Q: The target is a DUF306 domain-containing protein from Steroidobacteraceae: MVTLLAMAACNSNEPRSPTSKGSDEVTFELAGTRWALVQLGDKPVTISEGGREAYIALNSTDGSVVGHAGCNRLSTNYKQSGAQLSFGDLVTTRMYCPDIPTETALLDAMKATAGWRIAGSQLELLNSQQAPVARFEARNL

The starting binder is a nanobody: QVQLVESGGGLVQVGGSLRLSCVVSGSIFRITFIGWYRQAPGKRREMVADIDFMGFTGYAGSVKGRFTISRDNAKKTSYLQMNNVKPEDTGVYYCRLFTKKEYWGQGTQVTVSS

Predicted starting complex, target first:
């Protein structure tokens, strides 16, 4: 009856049918995902009180990129060939806010981008030496 | 030629609700940002909310949780739902398209009365 809690606690896994495990896996694509900024270089990103989460999103239909850099909306385009990735000229709105240093660093990281990789829910942008310049977490809703 | 027409402004009581619309003519709507900005008397125009072509939204801290921006790509229309309005929400509300060029509507007045 209800005393199977000990058996469920032994494994704690919800009983999934074999067919549901494959359908439960979440994969994230470079395009079409909201990539929230979590790290620039070797430093985690801190958002000012009341500030906006910085993010980028790539559109595979037309190669455009939109996002928010902390203070401003940003816009550019991208080119991708396999693991290679580059962004075009960055255009931003012009609003004051305390997160300008984060915005500047993100724009610099995007300018330096030559590659990318995704591991689980994280995207890393890589420079021409394959060193991470920015890391993002998927926010797919 | 791209044109933006705002509507839905007017008088609203404190704590009330109002829905603004911005209808965009032309094919550019599907590939651009839509933003709502406001300007109170004697103040600079400020961002209120924006939404990108994938539906990702952003809000000014002063309106977060009270206002909701949306877009209907088929109707080439953006909506700003204003709930629980406050006196400081009074102003002229403008919609904006941001792309290679910048396009603004002429604005719609919102007046919050107590």
């Amino acid at each position: 009856m209800v005393t199977l809690l000990a058996m469920a606690a032994c494994n704690s896994n919800e009983p999934r049918s074999p067919t549901s495990k494959g359908s439960d896996e979440v994969t994230f694509e470079l395009a079409g995902t909201r990539w929230a900024l979590v790290q620039l270089g070797d430093k985690p990103v801190t958002i000012s009180e009341g500030g906006r989460e910085a993010y980028i999103a790539l559109n595979s239909t037309d190669g455009s990129v939109v996002g928010h850099a902390g203070c401003n909306r940003l816009s550019t385009n991208y080119k991708q060939s396999g693991a290679q990735l580059s962004f075009g000229d960055l255009v931003t709105t012009r609003m004051y806010c305390p997160d300008i240093p984060t915005e500047t660093a993100l724009l610099d990281a995007m300018k330096a981008t030559a590659g990318w990789r995704i591991a689980g829910s994280q995207l890393e942008l890589l420079n021409s030496q394959q060193a991470p310049v920015a890391r993002f977490e998927a926010r797919n809703l | 030629q791209v044109q933006l027409v705002e509507s839905g402004g007017g008088l609203v009581q404190v704590g009330g609700s109002l829905r603004l619309s911005c209808v965009v003519s032309g094919s550019i709507f599907r590939i651009t940002f839509i933003g709502w900005y406001r300007q109170a008397p004697g103040k600079r125009r400020e961002m209120v909310a924006d939404i990108d072509f994938m539906g990702f939204t952003g809000y000014a801290g002063s309106v977060k949780g009270r206002f909701t921006i949306s877009r209907d790509n088929a109707k080439k229309t953006s909506y700003l739902q204003m709930n629980n309005v406050k006196p400081e929400d009074t102003g002229v509300y403008y919609c904006r398209l941001f792309t290679k060029k910048e396009y603004w509507g002429q604005g719609t007045q919102v007046t919050v009365s107590s």

How does it sit, numbering each chain sequentially rather than by an antibody scheme?

A: All structures and outcomes here are computed predictions, plausible but unconfirmed by measurement. In the binder's CDR2, D50 forms salt bridges with target R52 and R73, while D52 pairs with that same R73, hydrogen-bonds to target Y55 and touches V66. Binder F53, M54 and F56 pack alongside. CDR1's F33 rests on target V66, R73 and L74, and CDR3's F98 on target V91.

Q: What do D52E and F98Y do in the first round?

A: Predicted binding is weaker. One substitution lengthens the acid facing target R73, and the other adds a hydroxyl to the ring on target V91. No reliable pose emerges to show which matters.

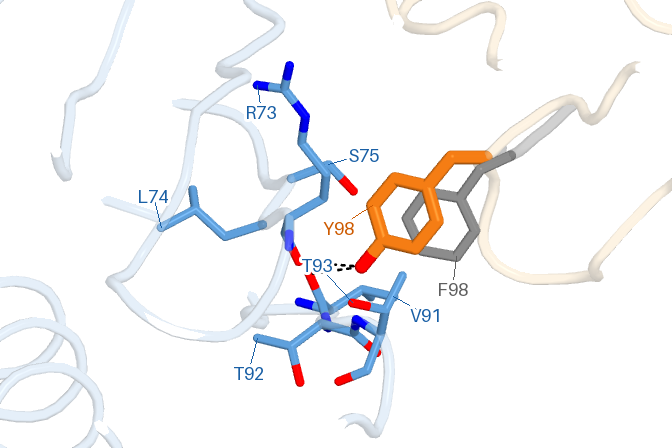
F98Y near target V91 and T93, with the old side chain gray, the new one orange and target residues blue. Each close-up shows one of several predicted models, with close polar atoms joined by dashes; the text counts only contacts that most of the models share.

Q: And D52W with F53Y?

A: They make predicted binding much weaker. Tryptophan removes the charge facing target R73 and may crowd the site, while tyrosine makes the ring on target N59 and V66 more polar. Their placement is uncertain.

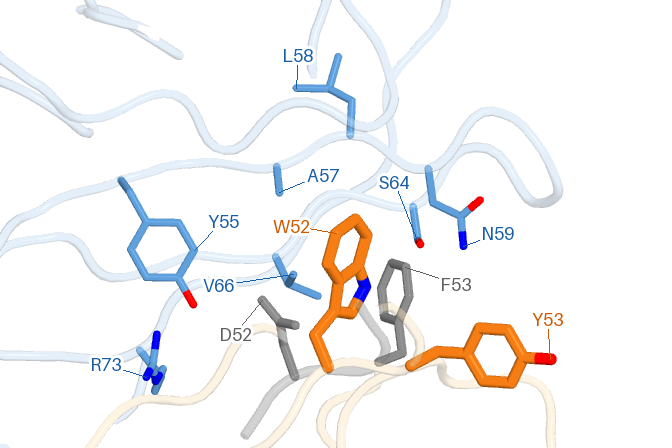
D52W and F53Y with target Y55, N59, V66 and R73.

Q: What about D52S with F56Y?

A: Again, predicted binding is much weaker, with no dependable pose. Serine cannot form a salt bridge, and tyrosine alters the ring lying on target T33, R34, Y55 and A57. Either could contribute.

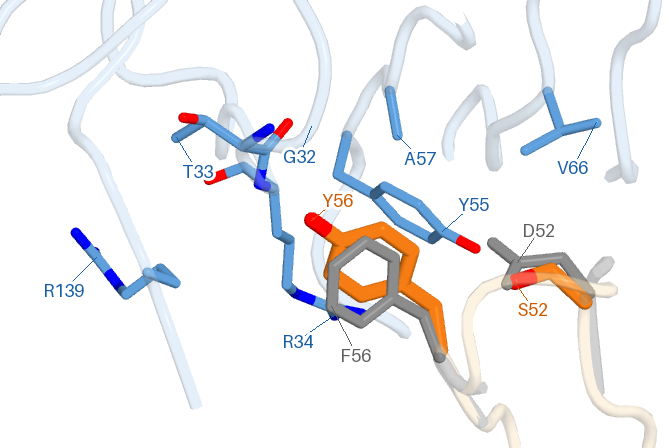
F56Y and D52S laid onto the earlier pose, near target R34, Y55 and V66.

Q: How do D52N and Y59M fare?

A: Predicted binding weakens greatly, and the pose is unresolved. Binder Y59 has no lasting target contact, so suspicion falls on asparagine, which keeps aspartate's shape without its charge.

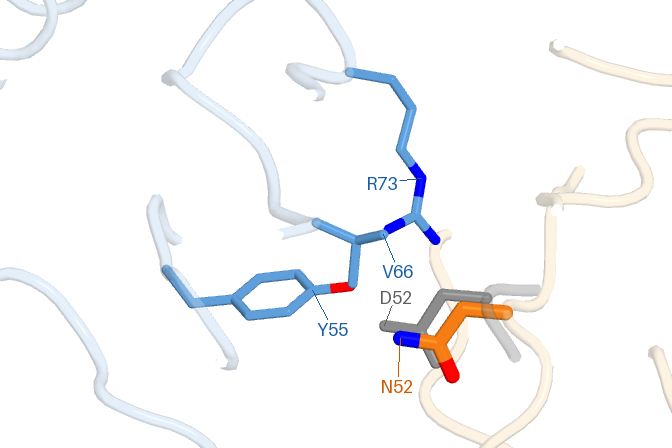
D52N laid onto the earlier pose, beside target Y55, V66 and R73.

Q: What happens with F33I and F56E?

A: The pair weakens predicted binding. Two packing rings give way to a smaller branched side chain and an acid. Lost packing is a plausible cause, though the new contacts are unknown.

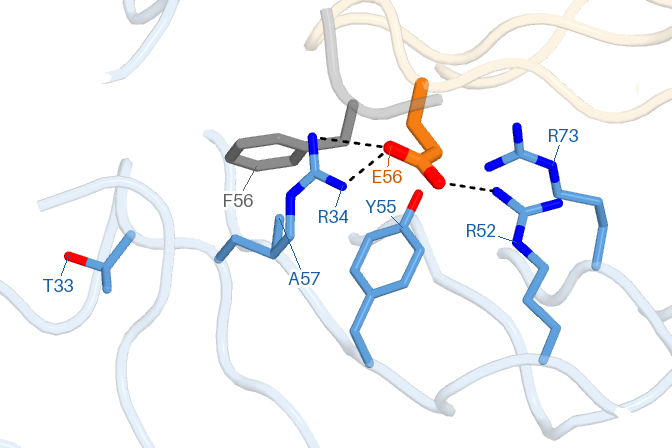
F56E among target T33, R34, Y55 and A57.

Q: And F98E alone?

A: Predicted binding comes out weaker. The pose is uncertain, but a charged carboxylate is probably a poor replacement for a ring against the nonpolar target V91.

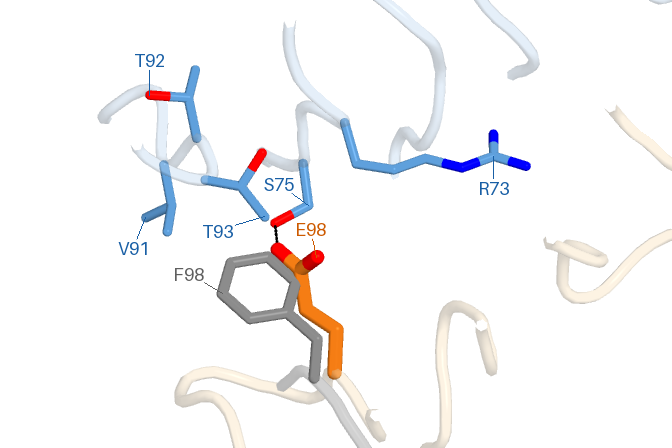
F98E near target R73, V91 and T93.

Q: What of F33M with M54L?

A: Predicted binding is about the same, so neither is kept. The pose shifts, and methionine retains only target V66 from the ring's partners, while leucine extends from target G32 to T33 and R34. Binder R30 and F56 gain packing as D52 and F98 lose some, perhaps balancing out.

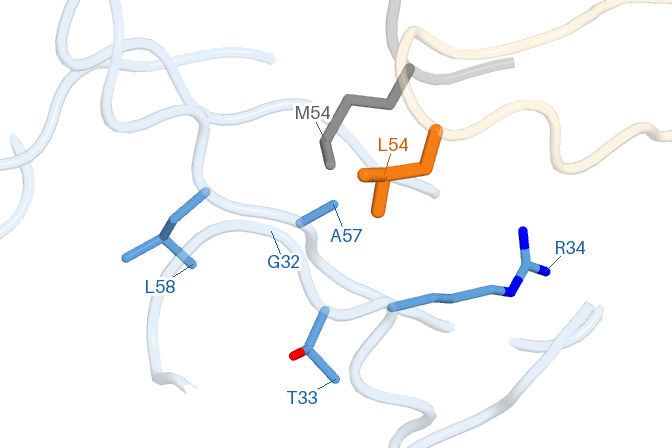
M54L beside target G32, T33 and R34.

Q: What does D50E do?

A: It gives weaker predicted binding despite keeping the charge. There is no trustworthy pose, but the extra methylene may misalign the carboxylate that bridges target R52 and R73.

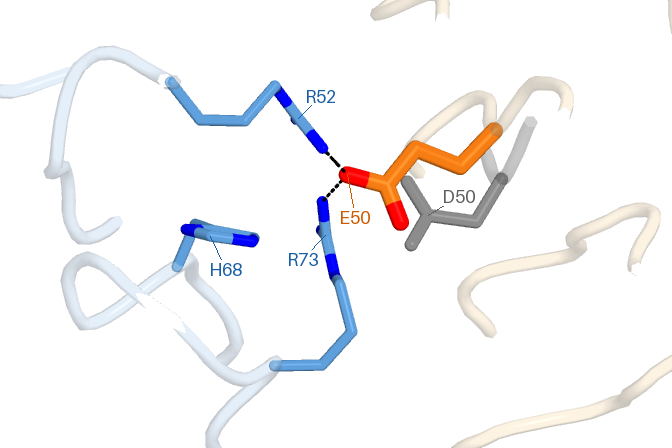
D50E with target R52, H68 and R73.

Q: And D50Q with Y59L?

A: Here too, predicted binding is weaker. Neutral glutamine cannot form salt bridges with those target arginines. That is the likely cost, though the pose is unclear and Y59L may share in it.

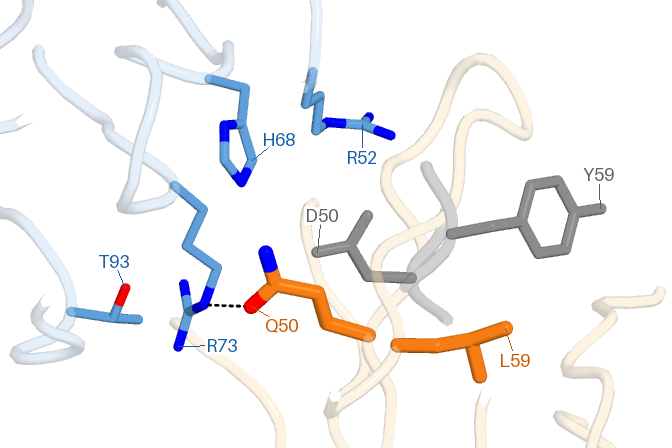
D50Q and Y59L with target R52, R73 and T93.

Q: How about D50E with M54K?

A: Predicted binding is far weaker, a larger drop than with D50E alone. Lysine thus seems to add harm, perhaps by bringing charge where methionine lies against target G32, but no firm pose supports this.

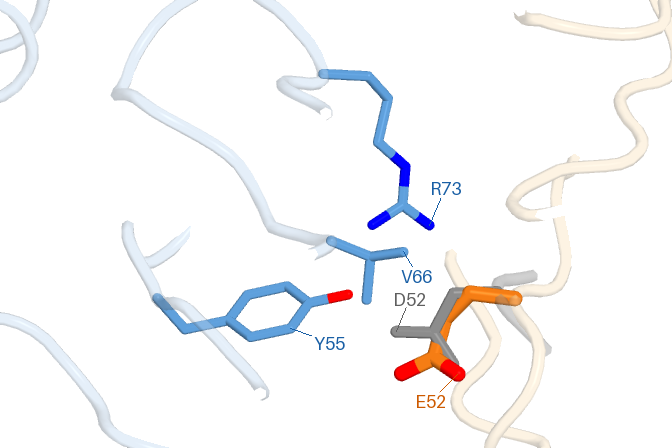
D52E beside target Y55, V66 and R73.

Q: That skips the preceding round, D52E with G58Y. How does it fare?

A: Predicted binding is essentially unchanged, and the start remains the working design. Glutamate keeps touching target V66 but loses the bonds to Y55 and R73. In CDR2, tyrosine packs against target R52, which glycine only grazes, and binder R30 gains a hydrogen bond to target D62's backbone. These gains may offset the losses.

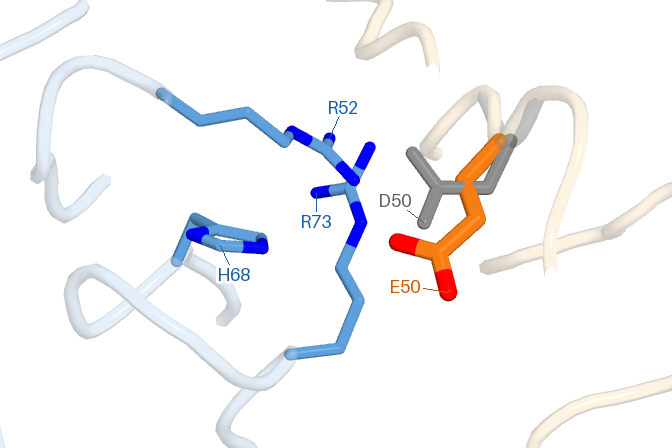
D50E laid onto the earlier pose, near target R52 and R73.

Q: What does D52S do by itself?

A: This substitution alone makes predicted binding much weaker. Although its position is unresolved, the short, neutral serine probably cannot replace aspartate's bonds to target Y55 and R73.

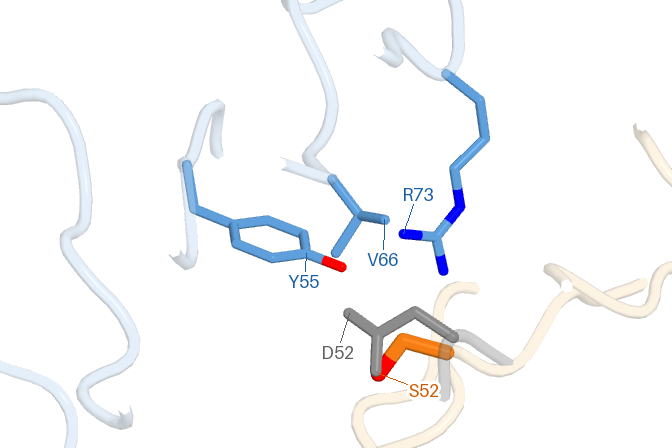
D52S laid onto the earlier pose, beside target Y55, V66 and R73.

Q: And G58E with R96T?

A: Predicted binding holds about level, so neither carries forward. Glutamate forms a salt bridge with target R34, while threonine in CDR3 gives up arginine's faint contact with target T93. Binder F98 gains target L74, and binder T99's backbone bonds to target S75. The contacts don't explain the absence of a gain.

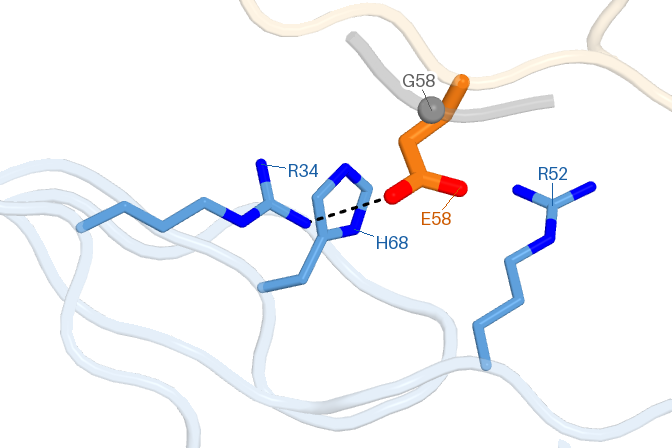
G58E with target R34, R52 and H68.

Q: What about D50E with D52W?

A: Much weaker binding is predicted, without a settled pose. Both acids facing target R73 change at once, one lengthened and one replaced by a bulky ring, which probably disrupts the charge pairing.

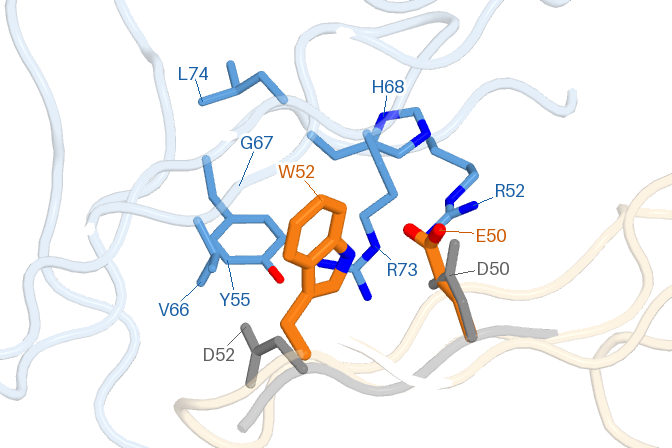
D52W and D50E laid onto the earlier pose, near target R52, Y55 and R73.

Q: How does F53Q fare?

A: Predicted binding is stronger, and this becomes the working design. Glutamine gives up the ring's packing on target N59 but keeps V66 and adds a hydrogen bond to S64, suggesting that an amide suits this partly polar patch. Binder F33, Y37 and M54 also gain contacts with target T93, M95 and A57, respectively.

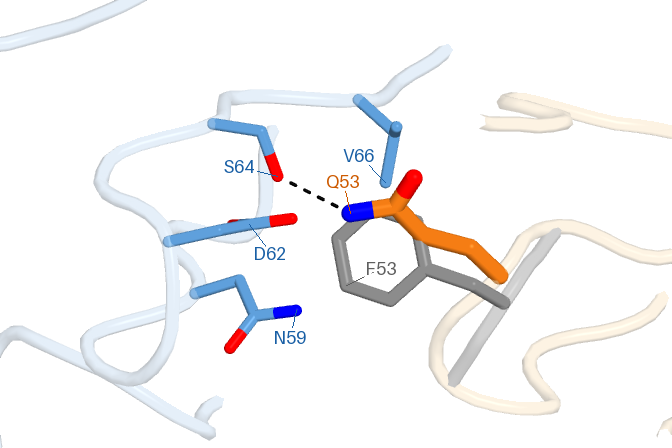
F53Q among target N59, S64 and V66.

Q: On that design, what do M54L and G58Y do?

A: Predicted binding becomes much stronger, and both are kept. Leucine holds target A57 and N59 while releasing G32, L58 and V66. Tyrosine lies against target R52, offering the arginine a broad surface that glycine lacks. Binder R30 gains target S64 and N77, and binder F33 trades target T93 for G67, while framework Y37 and M47 lose packing. Each substitution appears earlier in a neutral pair, so neither earns sole credit.

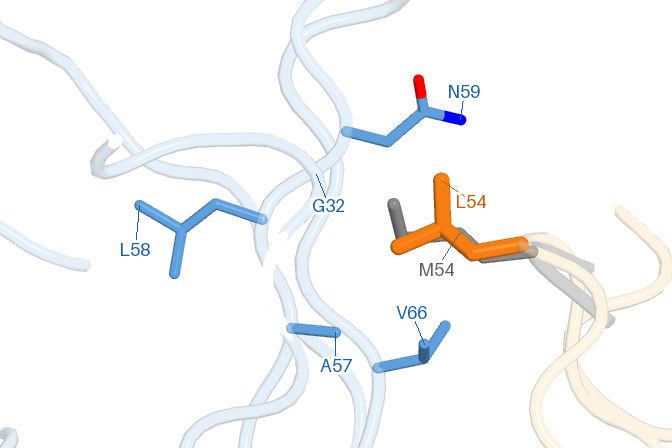
M54L near target A57, L58 and N59.

Q: And T32D with R96F?

A: They strengthen predicted binding and join the working design. In CDR1, aspartate keeps threonine's contact with target V66 and adds a hydrogen bond to S75. Phenylalanine packs against target R73, where the binder's arginine has no stable contact, and may relieve repulsion between like charges. Binder R30 trades a salt bridge with target D62 for a hydrogen bond to S75, and binder E102 reaches target T93. The two substitutions' shares cannot be separated.

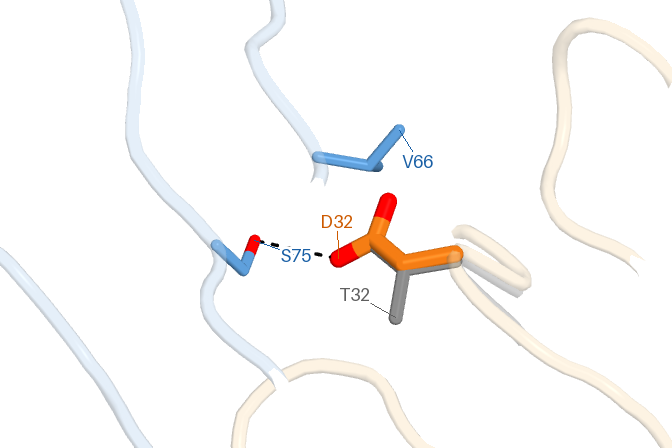
T32D beside target V66 and S75.

Q: Which design is best overall?

A: The one carrying T32D, F53Q, M54L, G58Y and R96F, with much stronger predicted binding than the start and a confidently modelled interface: QVQLVESGGGLVQVGGSLRLSCVVSGSIFRIDFIGWYRQAPGKRREMVADIDQLGFTYYAGSVKGRFTISRDNAKKTSYLQMNNVKPEDTGVYYCFLFTKKEYWGQGTQVTVSS

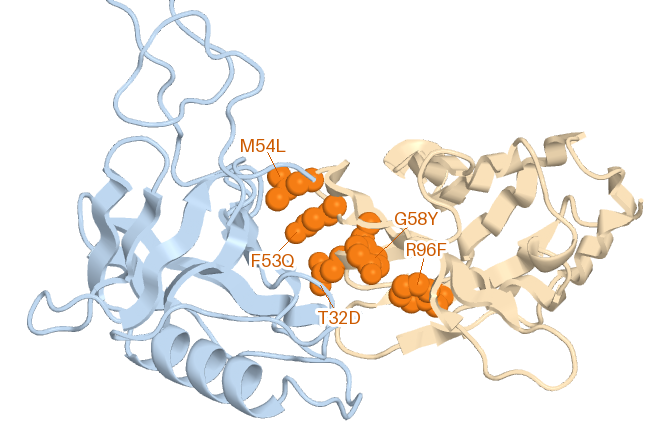
The final complex, with the target pale blue, the binder pale orange and side chains that differ from the start as orange spheres.

Q: What does this target want from a binder?

A: The predictions favor short acids at binder positions 50 and 52. In the final design, the first pairs with target R52 and R73, and the second hydrogen-bonds to target Y55. Around them, the predictions favor rings: binder F33 over target V66 and R73, binder F56 by target R34 and A57, and binder F98 along target V91 to T93. Glutamine at binder 53 suits target S64. Binder L54 with Y58, and D32 with F96, are favored as pairs, each placing a ring against a target arginine.

The changes to avoid are lengthening or neutralizing the aspartates at 50 and 52, putting an acid at 98 and, less certainly, replacing the rings at 33 and 56 together or putting lysine at 54.